# Reshaping a minibinder against ribonuclease P protein

Arginine is the residue to notice at this site. It recurs across the helices, strands and loops of our target, the protein component of ribonuclease P from Actinomycetota, which helps process precursor tRNA. Every structure and outcome we will discuss is predicted, and none is measured.

The target: MPTVGLIRRLRFRDDFLALRRDGRTVRRGPLEVRFRAFDGDQRNSHGCEPRVAYAISRAVGGAVVRNRIRRRLRVLMTDLLDRVDGPPGGDFLVRVLPAAASCDHATLGHHLAAAVGEFSSEEIR

Our 63-residue starting binder: EPFEVELQFNIYESYADDTGASLKEIREIMSELYEYVKKYGSEEDIEKFIEMYEEYIREVKAR

The two are predicted to dock like this:
Amino acid sequence: MPTVGLIRRLRFRDDFLALRRDGRTVRRGPLEVRFRAFDGDQRNSHGCEPRVAYAISRAVGGAVVRNRIRRRLRVLMTDLLDRVDGPPGGDFLVRVLPAAASCDHATLGHHLAAAVGEFSSEEIR
Amino acid sequence: EPFEVELQFNIYESYADDTGASLKEIREIMSELYEYVKKYGSEEDIEKFIEMYEEYIREVKAR
């Protein structure tokens, strides 16, 4: 069966604890992105692809609204993480805060790109 | 360290919605989170989880 998506899902509790403990957090508008780069052992492992989890505040809207935002952000994350000048591989948690309810999706895309870009420019080594 | 039950719920909810989970699958997914909440969370975390779970189930049934 073909594998869909180039980004793996971040799901395990220990990985969220490590992200909370060691991650860097950037906020742009109604988006908060937390990132923890893979260590040397993980980078040398097979299948060392980025992992992303999404957390969308229920205050943003109903299920249709939240699902549309998540799908949009997932497409954008794929594009951002595939760039040669993108951030190093690692774990990302993308939080969508209540203020996103009043943001059009182009503006959300700019916020996501800006937040993810912070991890590219400073922490390459 | 606080368990951050609200954040974890939103993460699991996003996973369930992204995969197009049925009501049965949502109950299974959220049961997994509930086991973590019972093991690592406070009584307040458990109460908050139940509140969010009941709201989510109502939302899913109304779809």

The binder's first helix lies across target Phe16, Ala55 and Leu93 and reaches Arg70, while its second and third helices touch the flanks. A script picks the swaps, and we compare each mutant with the parent sequence, the best design so far.

## E13D+E59Q

This mutant ranks far worse. In the parent, binder Glu13 and Glu59 both form salt bridges with target Arg58 and Arg66. One swap shortens an acid, the other neutralizes one, and no reliable binding mode emerges.

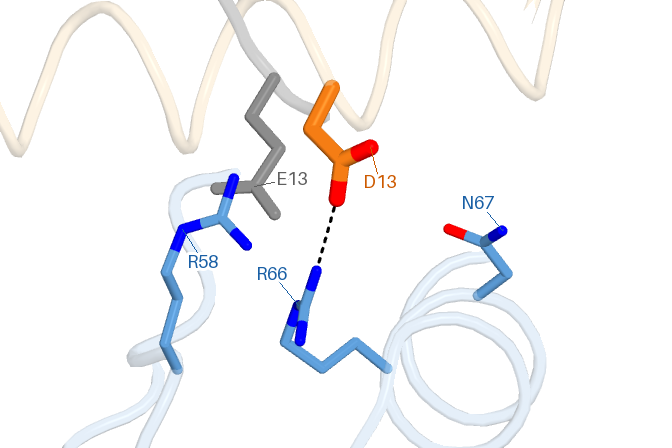
E13D near target Arg58, Arg66 and Asn67, with the old side chain gray, the new one orange and target residues blue. Here and below, any dashes link polar atoms that lie close in one sampled model; only those that persist from model to model count as bonds in the text.

## F3H+L7F+R63I

These swaps come out far behind in the prediction. Binder Leu7 normally rests against target Leu93 and Arg95, Phe3 has no steady partner, and Arg63 sits near the like charge of target Arg66. The mutant cannot be placed confidently, so the cause stays open.

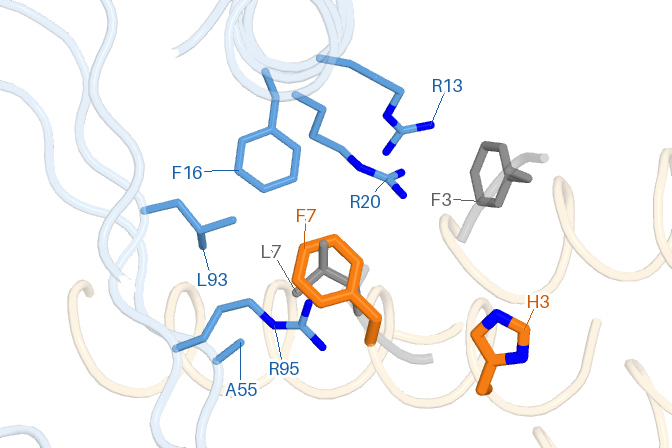
L7F and F3H with target Phe16, Leu93 and Arg95.

## Q8N+E32K+R63E

Here the mutant ranks worse. Reversing the charge at binder position 32 removes its salt bridge to target Arg11. Binder Asn8 only grazes the target, and Glu63 meets target Val64. The whole pose also shifts, which makes blame hard to assign.

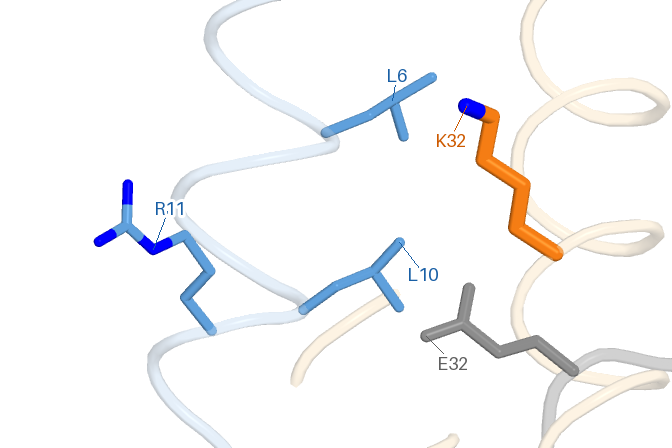
E32K beside target Leu6, Leu10 and Arg11.

## E4D+N10D+D17Q

This combination is expected to enhance affinity, and it becomes the parent. Binder Asp10 keeps the contacts with target Ala55 and Ile56 while adding negative charge near a positive surface. Binder Gln17 leans on target Arg70 more than aspartate did, and Ser14 gains a hydrogen bond to that arginine. Binder Asp4 mostly lets go of target Arg20. We cannot separate their contributions.

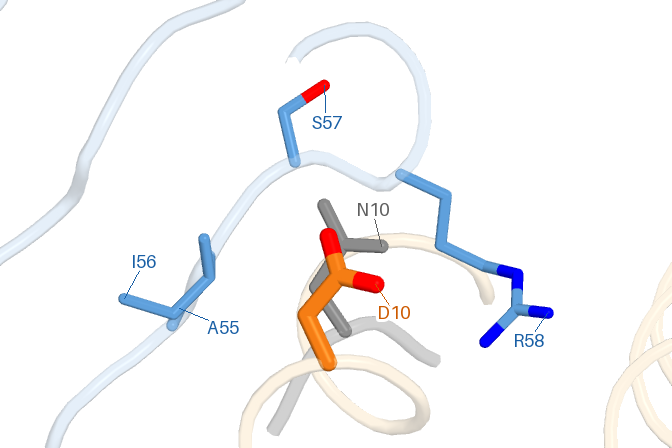
N10D with target Ala55, Ile56, Ser57 and Arg58.

## E55D+E59S

The prediction puts this pair far behind. Binder position 55 only brushed target Arg58, but Glu59 bridged Arg58 and Arg66. Neither replacement holds a steady contact, and those lost bridges are the likelier cost.

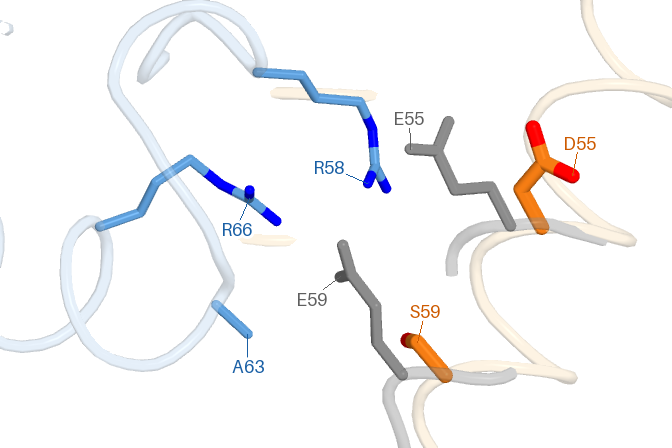
E59S and E55D near target Arg58, Ala63 and Arg66.

## Q17Y+E32V

This mutant ranks better, so we carry both swaps forward. Where binder Gln17 lay against target Arg70, tyrosine spans Asn67, Arg70 and Arg71 and hydrogen-bonds to Arg71. An aromatic ring makes a good partner for arginine's flat, charged end. Binder position 32 has no steady contact before or after, so the tyrosine probably matters more.

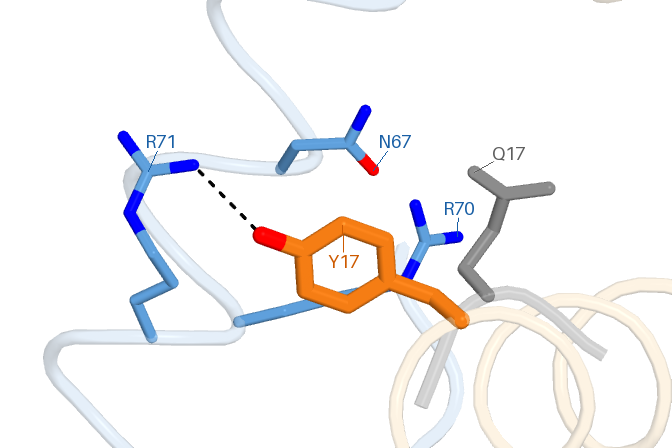
Q17Y with target Asn67, Arg70 and Arg71.

## D10Y+Y36E

We expect these swaps to reduce affinity. Yet binder Tyr10 extends the old contacts with target Ala55 and Ile56 to Ser57 and Arg58, and binder position 36 trades ring contact with target Arg13 for a salt bridge. The contacts alone do not explain the drop, though losing Asp10's charge might.

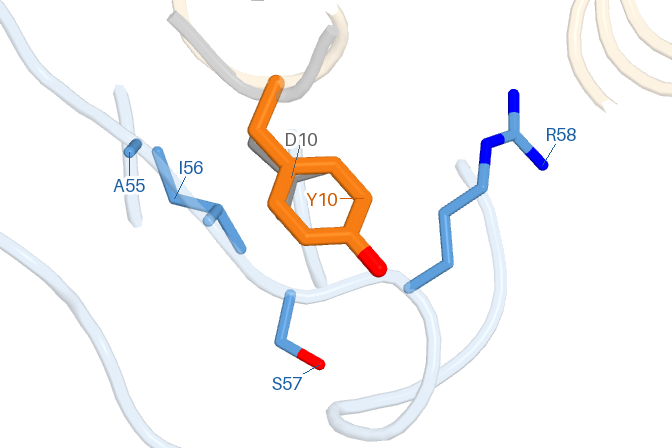
D10Y along target Ala55, Ile56, Ser57 and Arg58.

## D10T+M52W+E59T

This mutant ranks far worse, and its placement is uncertain. The binder gives up Asp10, beside target Ala55 and Ile56, and Glu59, paired with Arg58 and Arg66. It also gains a bulky tryptophan where Met52 skimmed target Arg58. Any of these could hurt.

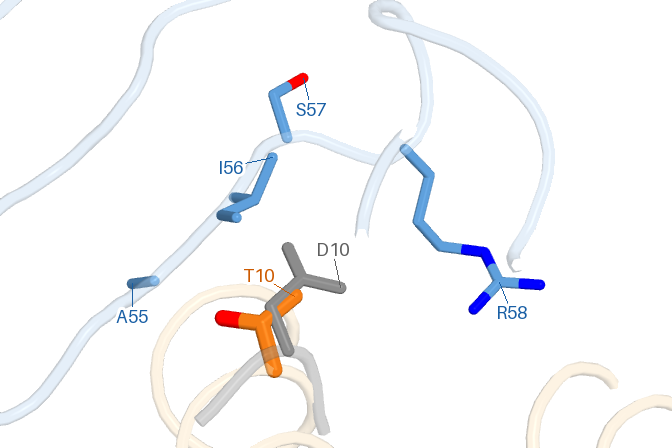
D10T near target Ala55, Ile56 and Arg58.

## E28I+E59K

The pair falls far behind in the prediction, with no dependable pose. Binder Glu28 had only a faint contact with target Leu6. Lysine at binder position 59, however, puts a positive charge where glutamate met target Arg58 and Arg66, so repulsion is plausible.

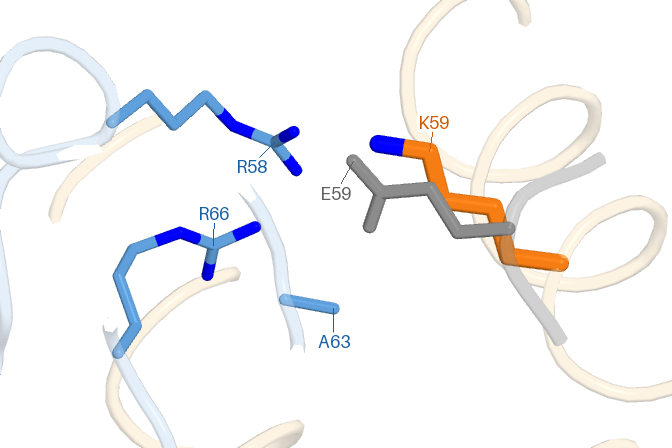
E59K near target Arg58, Ala63 and Arg66.

## L7F+D10Y+I11L

These swaps are expected to reduce affinity sharply. Binder Phe7 moves from leucine's place at target Arg95 onto Phe16, Ala55 and Leu93, while Leu11 loses isoleucine's contact with Leu93. Binder Tyr10 gains a hydrogen bond to the target's Arg58 backbone, but Ser14 loses hold of Arg70. Perhaps the larger side chains unsettle the helix's fit.

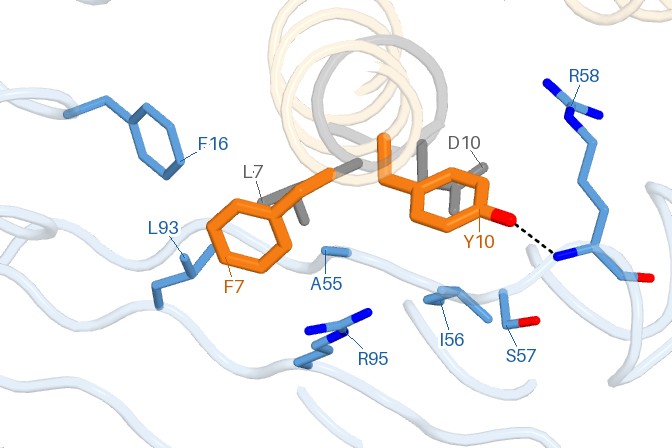
D10Y and L7F with target Phe16, Ala55, Arg58 and Leu93.

## E13D+T19M

Again the mutant ranks far worse. Binder Glu13 bridged target Arg58, Arg66 and Arg70, whereas aspartate misses Arg58. Binder Met19 adds only a glancing contact with target Leu6. The charge is unchanged, so reach seems to be the issue.

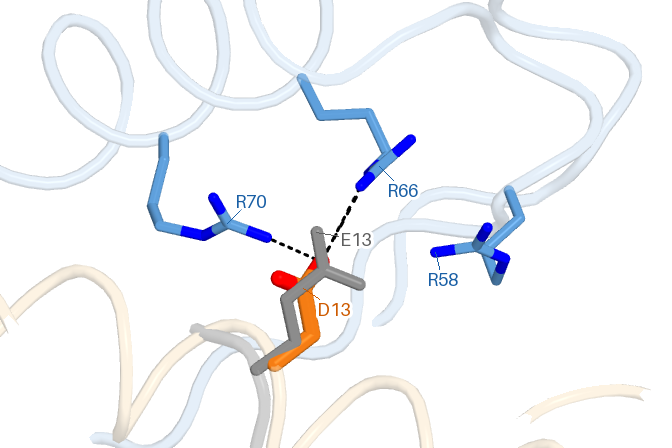
E13D among target Arg58, Arg66 and Arg70.

## I11L+E13Q+Y40E

This one comes out far behind, and the model finds no convincing complex. The swaps reshape binder Ile11, which sat on target Phe16 and Leu93, neutralize Glu13 amid its arginines, and replace Tyr40 at the edge of target Arg13. The lost salt bridges are one suspect.

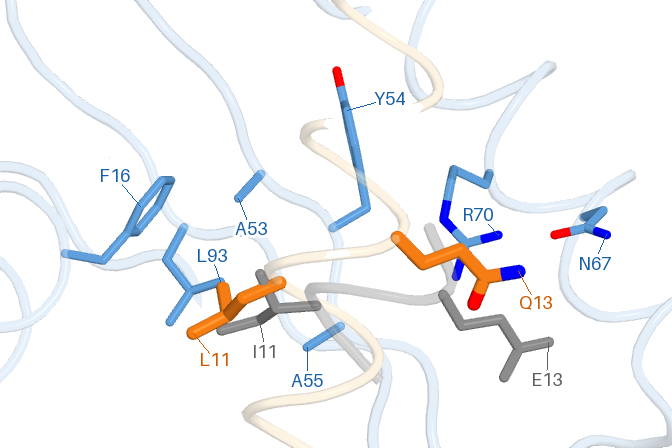
I11L and E13Q with target Phe16, Arg70 and Leu93.

## D4E+Y17L

A large reduction in affinity is expected here, and the pose is unreliable. Binder Asp4 only brushed target Arg95, while Tyr17 covered Asn67, Arg70 and Arg71. Leucine has neither ring nor hydroxyl, which makes it the more probable cause.

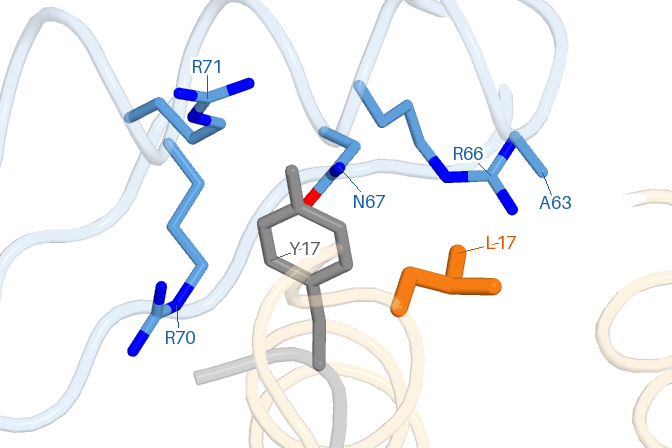
Y17L near target Asn67, Arg70 and Arg71.

## S14D+Y15Q+Y36E

This mutant comes out ahead in the prediction and becomes the parent. Binder Ser14 hydrogen-bonded to target Arg70 and the Tyr54 backbone. Aspartate stays against Tyr54 and forms salt bridges with Arg9, Arg70 and Arg74. Binder Gln15, like the tyrosine before it, touches only lightly, and Tyr17 shifts from target Arg71 to Arg74.

Binder Glu36 again bridges target Arg13. Its place in an improved design hints that D10Y caused the earlier drop when the two were paired.

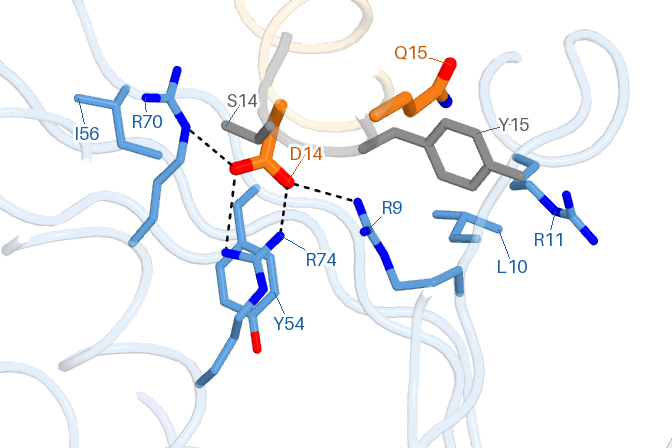
S14D and Y15Q with target Arg9, Tyr54, Arg70 and Arg74.

## I11L+E59D

Both swaps are conservative, yet the mutant ranks far worse. Binder Leu11 keeps target Phe16 but loses Leu93. Binder Asp59 hydrogen-bonds to the target's Ala63 backbone instead of bridging Arg58 and Arg66. Branching and length may both matter.

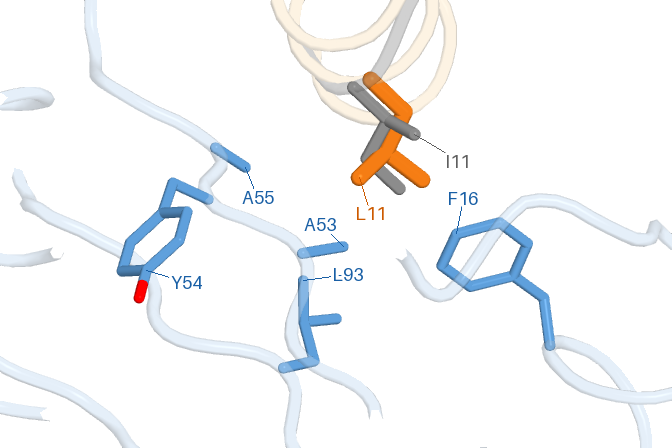
I11L with target Phe16, Ala55 and Leu93.

## Y40F+E55Y

The prediction places this mutant behind its parent. Binder Phe40 lies against target Arg13 as tyrosine did, and position 55 still only skims target Arg58. Elsewhere, binder Asp18 loses its salt bridge to target Arg9. That loss, or the acid removed at position 55, may contribute.

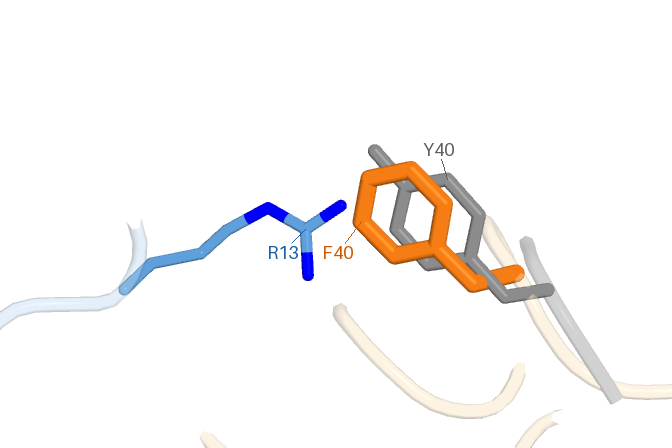
Y40F beside target Arg13.

## The resulting design

The best design is the S14D+Y15Q+Y36E mutant, which also inherits E4D, N10D, E32V and tyrosine at position 17. It ranks far better than the start, and its interface is predicted with confidence.

Its sequence: EPFDVELQFDIYEDQAYDTGASLKEIREIMSVLYEEVKKYGSEEDIEKFIEMYEEYIREVKAR

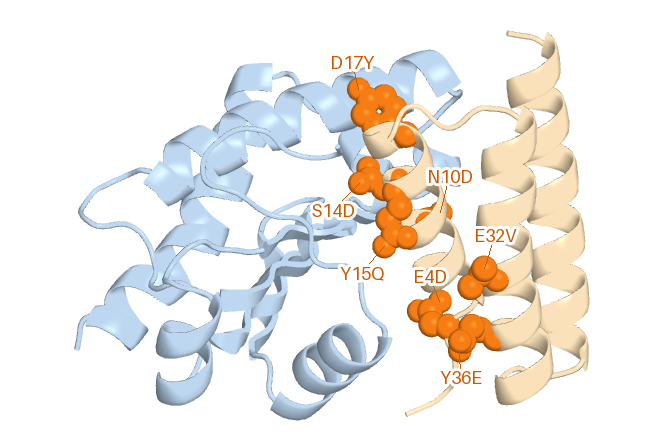
The final complex, with the target pale blue, the binder pale orange and side chains that differ from the start as orange spheres.

## What this target wants

The predictions favor acids placed to reach arginines. Binder Glu13 and Glu59 share target Arg58 and Arg66, and both appear to need glutamate's length as well as its charge. Binder Asp14 and Asp18 engage target Arg9 and Arg74, while Glu36 pairs with Arg13.

Between those charges, the predictions favor a close fit: binder Leu7 and Ile11 over the target patch around Leu93 and Phe16, Asp10 against Ala55 and Ile56, and Tyr17 along Asn67 and Arg70.

Swaps mostly came in groups, so these preferences are inferences. They argue against shortening or neutralizing binder Glu13 and Glu59, putting lysine at 59, adding bulky rings at 7 or 10, and using leucine at 11 or 17.